# Swapping antibody side chains against a Halopiger DUF7344 protein

The target was a DUF7344 domain-containing protein from Halopiger, possibly just one domain of it. Its site was largely helical, mixing hydrophobic side chains with histidines and charged residues.

Target sequence: MSRSTHHDLLFEALADGHRRRLCAYLADRDGTVEFADACATLCERSQCSRRTLEIELHHVHLPLLADADIIDYTQGADRIEPAENLPVAETILETTAEATCT

Starting antibody Fv: VH: EVQLVQSGAEVKKPGSSVKVSCKASGYTFTDYNMHWVRQAPGQGLEWIGYIFLKIGNTKYAQKFQGRVTLTSDKSTSTAYMELSSLRSEDTAVYYCARSPYNGLYLDVWGQGTTVTVSS VL: DIQMTQSPSSLSASVGDRVTITCRASEHVDDYLSWYQQKPGKVPKLLIYNADNLEEGVPSRFSGSGSGTDFTLTISSLQPEDVATYYCQHDYNFILTFGQGTRLEIK

The two are predicted to dock like this:
Amino acid sequence: MSRSTHHDLLFEALADGHRRRLCAYLADRDGTVEFADACATLCERSQCSRRTLEIELHHVHLPLLADADIIDYTQGADRIEPAENLPVAETILETTAEATCT
Amino acid sequence: EVQLVQSGAEVKKPGSSVKVSCKASGYTFTDYNMHWVRQAPGQGLEWIGYIFLKIGNTKYAQKFQGRVTLTSDKSTSTAYMELSSLRSEDTAVYYCARSPYNGLYLDVWGQGTTVTVSS
Amino acid sequence: DIQMTQSPSSLSASVGDRVTITCRASEHVDDYLSWYQQKPGKVPKLLIYNADNLEEGVPSRFSGSGSGTDFTLTISSLQPEDVATYYCQHDYNFILTFGQGTRLEIK
Repeated sequence: MSRSTHHDLLFEALADGHRRRLCAYLADRDGTVEFADACATLCERSQCSRRTLEIELHHVHLPLLADADIIDYTQGADRIEPAENLPVAETILETTAEATCT
Repeated sequence: EVQLVQSGAEVKKPGSSVKVSCKASGYTFTDYNMHWVRQAPGQGLEWIGYIFLKIGNTKYAQKFQGRVTLTSDKSTSTAYMELSSLRSEDTAVYYCARSPYNGLYLDVWGQGTTVTVSS
Repeated sequence: DIQMTQSPSSLSASVGDRVTITCRASEHVDDYLSWYQQKPGKVPKLLIYNADNLEEGVPSRFSGSGSGTDFTLTISSLQPEDVATYYCQHDYNFILTFGQGTRLEIK
């Protein structure tokens, strides 16, 4: 995979608030998290129904994070595991937060 | 008016493949999932799989894993199901049906495509 | 896998009767259950979604109830055009599983 394609996947994966919050959540946990716990955490800040978020996580968010190697997730699995690019994603988010605090 | 219009009937030999099309109109194609369901003569409904059209990921029923491929063409609002290594028990009516972005219930169905597999 | 069992498999009733069809899941599926009607020679049509929500355009004589493992489709006053096979379907585990169907006829 080219360096440009790799960057595109990372930035696309991080272009959504739910995905950014999930990355932060995983980074803070230092390990595997349960799908249900991730859903519960994201629901605390959302106006959408629990089922809507479950469907979005399963169909959109987790697959996009997995494609960017930020997480390991098998559809239908109960667990979400950090993957190779989670630290890279953390760095992007930290750097962006510092740059946009004006 | 929301519509799903499928390609015409197919007669196929065992071991071949079939590709059925489903053209959507009257709504934003990528705001929904597209499912495929079949019904053998005199039998009930059997879910084959879906494609989530926004990003193109797919999920297949275990029975069809390895034999089915779901694709789409967003420029023509058309979904496709290809089923390979056909056998006589694949003789059925094949439906496309959509589900809303936030649900997995099938609110609009195509007219069905009869696929007959015979030697 | 979560299996869906419908009861009865077939049923005959008179016009005006209250008809009840049940669907039982082998495991808890919350309220993520839908009902479909398929008239002879026609494509399936959604009646009820998420256990008790009536799809737009469906006559009010149809209603759904239940949660967890036991679900019911009720036709309050059977009409001649209700001759069909009825299917339940859950989506709890992000795949779709249909019941075997219930065939409804007029006496």

Antibody residues are marked HC (heavy chain) or LC (light chain) and numbered sequentially along each chain; unmarked residues belong to the target. The structures were all modeled, so every effect on binding is a prediction rather than a measurement.

Initially, CDR-H2 gathered around H59, V60 and L64, CDR-H3 lay against T52 and E56, and the light chain met R51, F35 and their neighbors. Each candidate was built from and compared with the best design so far, the parent.

## HC F52Y

HC F52Y was predicted to leave binding about the same. In CDR-H2, phenylalanine had rested against H59 and V60. Tyrosine kept only V60, while HC Y101 picked up T52. The added hydroxyl found no hydrogen-bond partner, and the parent stayed.

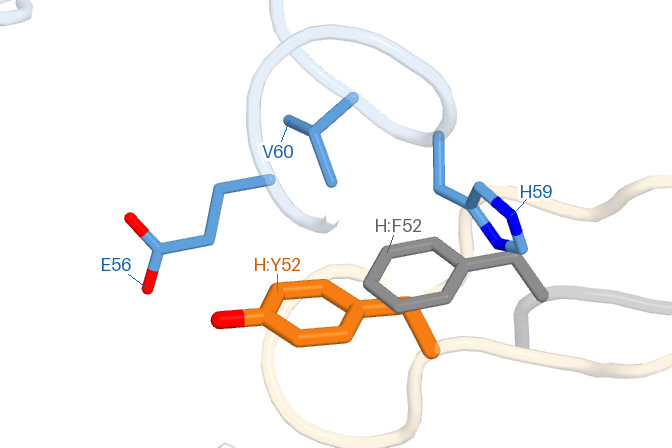
HC F52Y near E56, H59 and V60, with the old side chain gray, the new one orange and target residues blue. In every panel, a dashed line is a polar contact in that particular model; only those that persist from model to model count as bonds in the text.

## HC G103W

HC G103W underperformed in silico. This CDR-H3 glycine had only grazed the target's I55, and the tryptophan version could not be placed reliably. The large ring may have disturbed the loop.

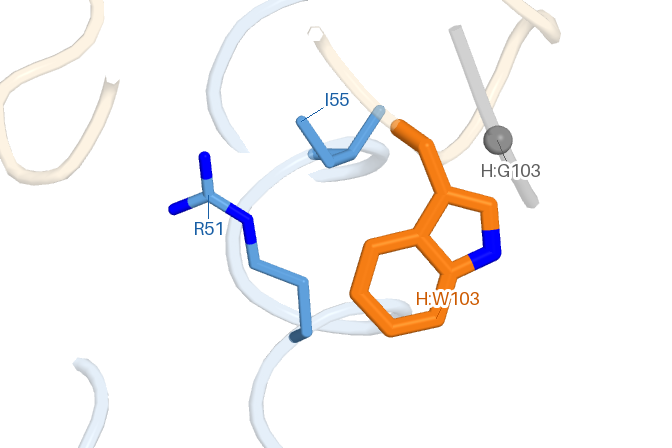
HC G103W with the target's R51 and I55.

## HC I55F

HC I55F was predicted to be tolerated, without a gain. The CDR-H2 isoleucine had made a hydrophobic contact with L64. Phenylalanine is also hydrophobic, but its placement was too uncertain to tell whether that contact survived. Isoleucine stayed.

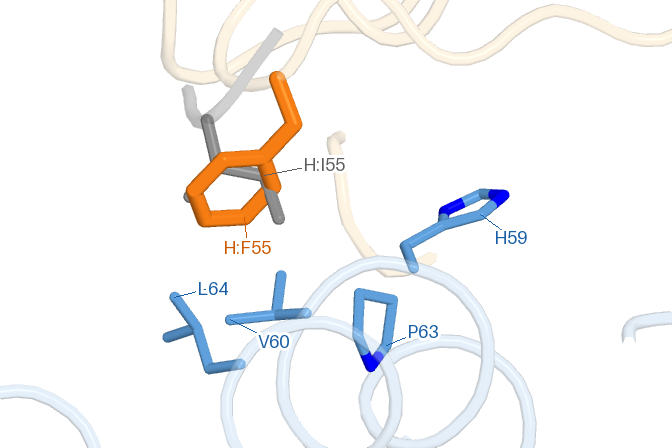
HC I55F beside H59, V60, P63 and L64.

## HC Y50V, HC N57T and LC Y32F

Together, HC Y50V, HC N57T and LC Y32F were predicted to impair binding. HC Y50 had hydrogen-bonded to H59, HC N57 to its backbone, and LC Y32 had leaned on R51. Losing the bonds to H59 could have been costly, but no dependable complex emerged and no single swap could be blamed.

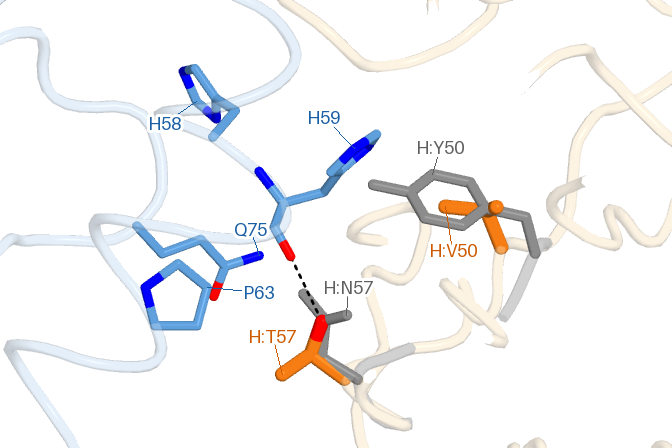
HC N57T and HC Y50V with H58, H59, P63 and Q75.

## HC G103D

HC G103D was predicted to be damaging. It put a negative charge where glycine had brushed the target's I55, and the binding geometry became uncertain. That a much smaller residue than tryptophan also fared badly suggested bulk was not the whole story.

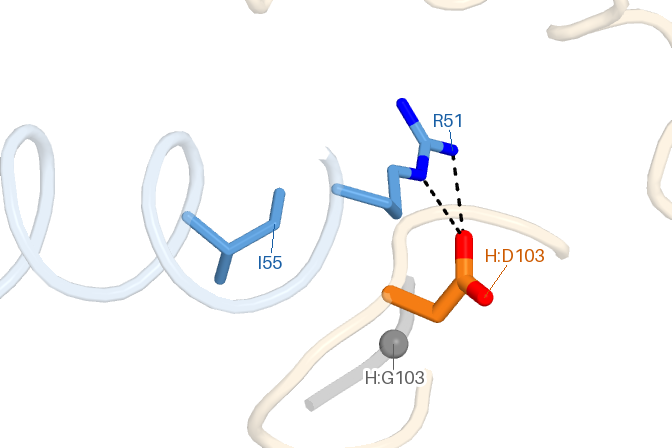
HC G103D near the target's R51 and I55.

## HC L104N

The HC L104N candidate underperformed its parent in silico. This CDR-H3 leucine had made only glancing contact with R51 and H59. It may have supported the loop in a way polar asparagine could not, though no trustworthy model showed this.

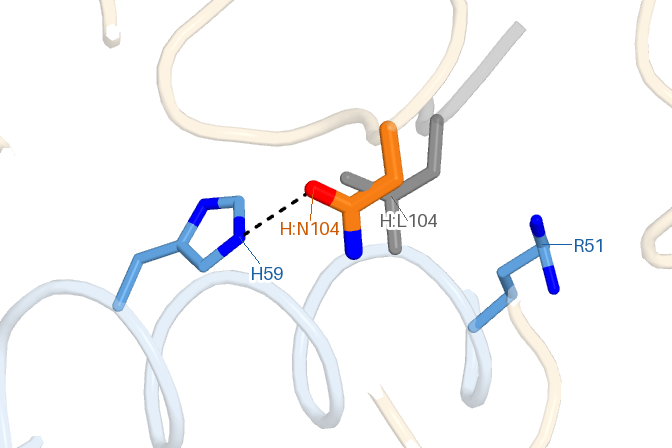
HC L104N alongside R51 and H59.

## LC Y32R

LC Y32R made little difference to predicted binding. Like tyrosine, the CDR-L1 arginine lay against R51, and it added contact with the target's I55 and a salt bridge to E54. HC Y101 reached V60, and HC N102 hydrogen-bonded to E56. However, LC D91 lost its salt bridge and backbone hydrogen bond to R51. Gains and losses apparently canceled, and tyrosine stayed.

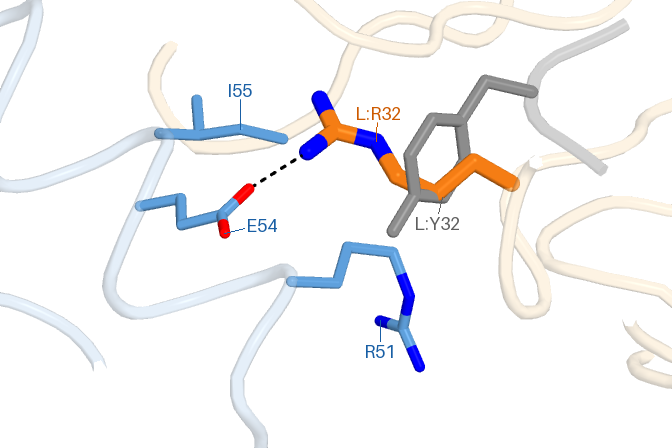
LC Y32R with the target's R51, E54 and I55.

## HC N57Y

HC N57Y was predicted to weaken binding. Asparagine's compact amide had hydrogen-bonded to the H59 backbone, a geometry that a long aromatic side chain would struggle to copy. This remained an inference, since the candidate's orientation was unresolved.

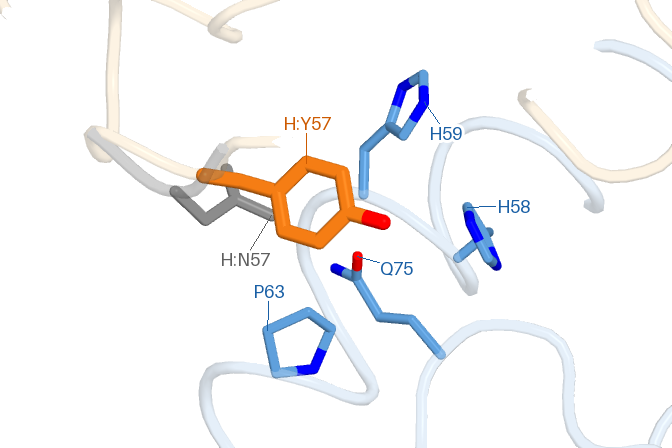
HC N57Y, laid onto the parent's pose, with H58, H59, P63 and Q75.

## HC G103I

HC G103I also underperformed in silico. A hydrophobic residue might have suited the target's nearby I55, yet no convincing complex resulted. With aromatic, acidic and aliphatic replacements all setting it back, this parent's loop may have depended on glycine's flexibility.

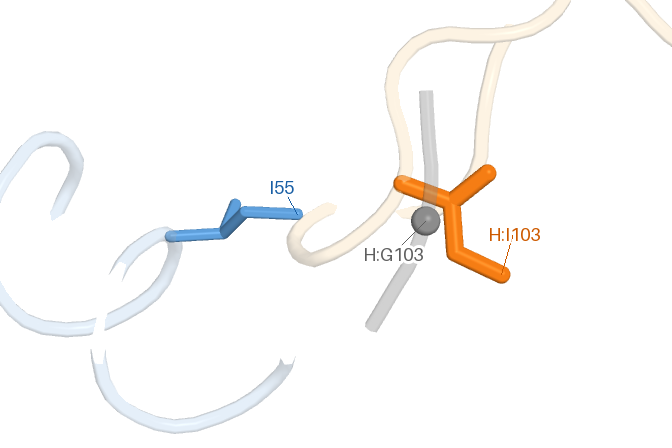
HC G103I next to the target's I55.

## HC F52Q

Predicted binding suffered with HC F52Q. A flexible polar chain replaced the ring that had covered H59 and V60. The new contacts could not be established, but tyrosine's earlier neutral result suggested that the ring mattered.

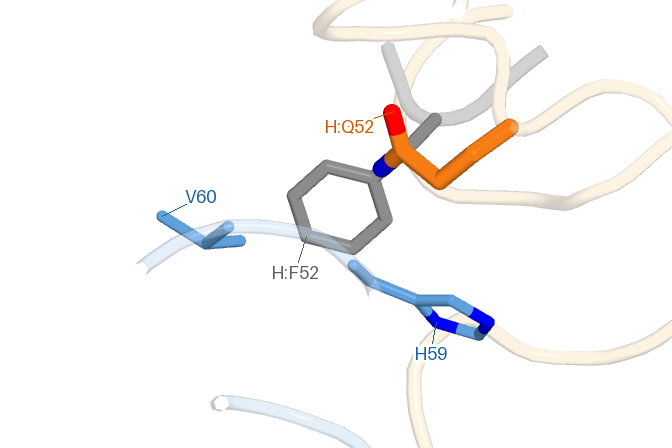
HC F52Q with H59 and V60.

## LC F94L

LC F94L outperformed the parent in silico by a wide margin. This CDR-L3 leucine touched the same target residues as phenylalanine had: F35, E54, I55 and H58. The contacts that changed were in CDR-H2. HC N57 settled against H58 and hydrogen-bonded to its backbone, and the HC T58 backbone bonded to H58 too. Meanwhile, HC Y50 stopped packing against H59, and HC F52 left V60.

The smaller side chain may have filled the same hydrophobic patch while letting the heavy chain seat differently. This candidate became the parent.

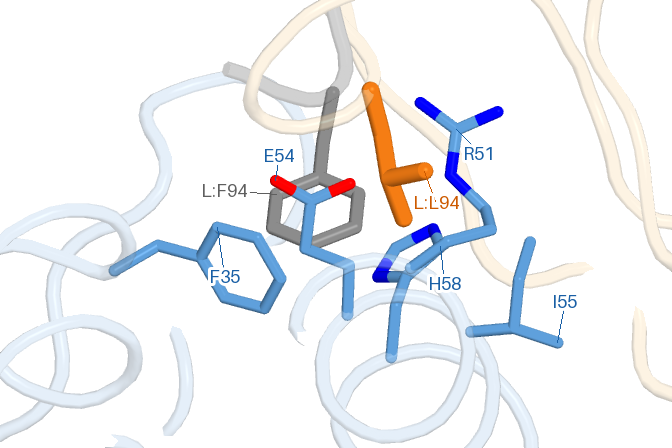
LC F94L, with the old binder laid onto the new pose, among the target's F35, R51, E54, I55 and H58.

## HC Y101T

HC Y101T was predicted to impair binding severely. In the new parent, this CDR-H3 tyrosine only skimmed the target's I55 and H59, and the threonine version had no reliable placement. Such light contacts did not explain so large a loss.

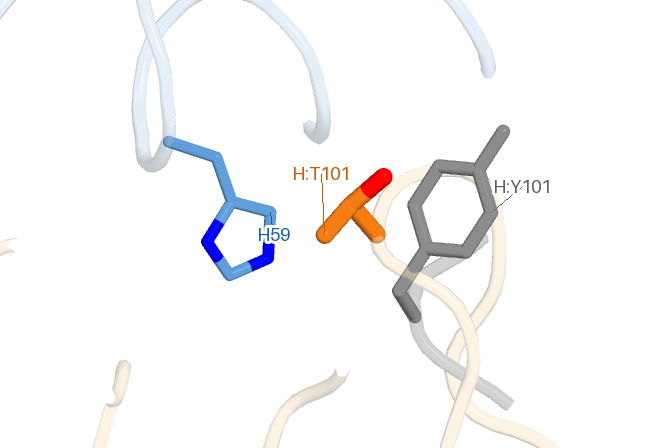
HC Y101T near H59.

## HC Y101T, HC G103Q and LC N93L

The combination of HC Y101T, HC G103Q and LC N93L was predicted to be advantageous. Both heavy-chain positions stayed peripheral, with HC T101 near the target's I55 and H59, and HC Q103 near R51.

The clearest change was in CDR-L3. LC N93 had touched A36 and hydrogen-bonded to R50 and, through its backbone, E54. Leucine instead nestled against F35, A36, C39 and E54, a largely hydrophobic surface. HC I55 gained contact with P63, while LC Y32 and LC Y92 lost hydrogen bonds to the R51 backbone and R50, respectively.

Better burial at LC 93 was a plausible cause, but neither that swap nor HC G103Q was tested alone. Context clearly mattered, since HC Y101T by itself had been so costly. All three swaps were carried forward.

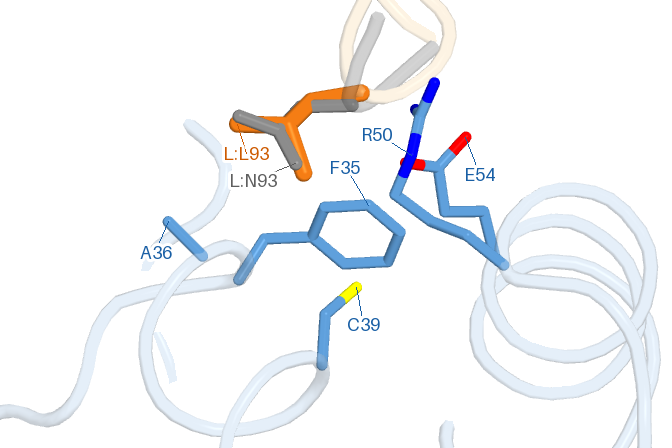
LC N93L with F35, A36, C39, R50 and E54.

## HC N33D, HC F52Y and LC L94F

HC N33D, HC F52Y and LC L94F together underperformed badly in silico. They put a charge in CDR-H1 near H59, added a hydroxyl to the ring resting on H59, and restored the larger residue against F35 and H58. Undoing the leucine was an obvious suspect, but the complex was poorly defined and the effects could not be separated.

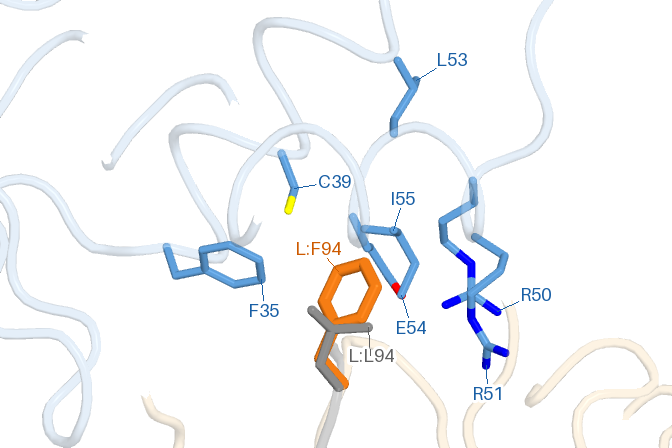
LC L94F, laid onto the parent's pose, with the target's F35, C39, R50, R51, L53, E54 and I55.

## LC Y92I

LC Y92I was predicted to improve binding. The CDR-L3 tyrosine now had little contact with R50, whereas isoleucine sat against it, plausibly using the nonpolar stretch of the arginine side chain. Hydrogen bonds also appeared from HC N57 to Q75, LC Y32 to S49, and framework residue HC Q65 to the G76 backbone, although HC Q65 left A77. The swap was kept.

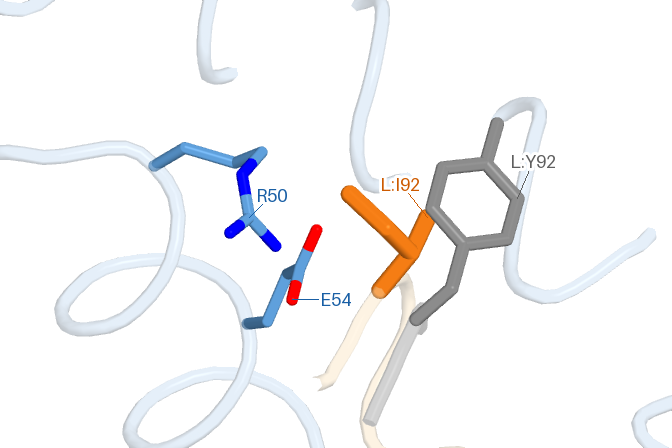
LC Y92I beside R50 and E54.

## HC F52Y on the updated parent

This time, HC F52Y was predicted to be damaging. Phenylalanine had contacted H59 alone, while tyrosine also reached the target's I55 and V60, and the antibody shifted. HC Y50 regained packing with H59, and HC I55 moved from P63 to V60. HC N57 abandoned H58 for the H59 backbone.

The shift partly restored the starting arrangement, which may explain why the swap was neutral then and costly now. Phenylalanine stayed.

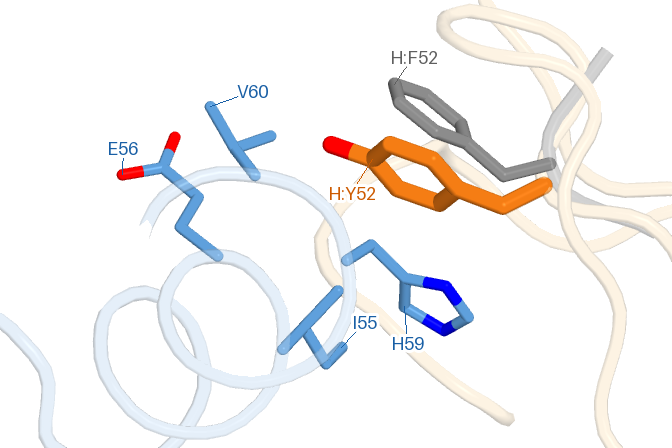
HC F52Y, with the old binder laid onto the new pose, near the target's I55, E56, H59 and V60.

## The resulting antibody

The best design carried HC Y101T, HC G103Q, LC Y92I, LC N93L and LC F94L. It far outperformed the starting antibody in silico, though its modeled interface was only moderately certain.

Final sequences: VH: EVQLVQSGAEVKKPGSSVKVSCKASGYTFTDYNMHWVRQAPGQGLEWIGYIFLKIGNTKYAQKFQGRVTLTSDKSTSTAYMELSSLRSEDTAVYYCARSPTNQLYLDVWGQGTTVTVSS VL: DIQMTQSPSSLSASVGDRVTITCRASEHVDDYLSWYQQKPGKVPKLLIYNADNLEEGVPSRFSGSGSGTDFTLTISSLQPEDVATYYCQHDILLILTFGQGTRLEIK

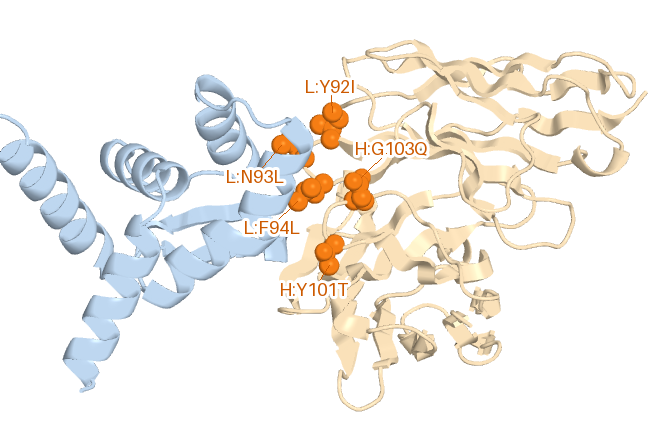
The whole final complex, with the target pale blue, the binder pale orange and side chains that differ from the start as orange spheres.

## What this target wants from a binder

The predictions favored an aliphatic run in CDR-L3: isoleucine at LC 92 against R50, leucine at LC 93 against F35, A36 and C39, and leucine at LC 94 against F35 and H58. The swaps at LC 92 and LC 94 each had individual support. Around them, the acidic LC D30 and LC D91 paired with R50 and R51, and LC Y32 hydrogen-bonded to S49.

In CDR-H2, the models favored phenylalanine at HC 52 against H59, with HC Y50 hydrogen-bonding to that histidine and the hydrophobic HC I55 on P63. The small amide of HC N57 bonded to the H58 backbone and Q75, while HC K59 formed a salt bridge with D78.

The predictions argued against glutamine at HC 52, tyrosine there once the interface had rearranged, tyrosine at HC 57, and returning to phenylalanine at LC 94. CDR-H3 called for particular care: despite its light contacts, every lone swap there underperformed in silico, and HC T101 and HC Q103 were favored only together with LC L93.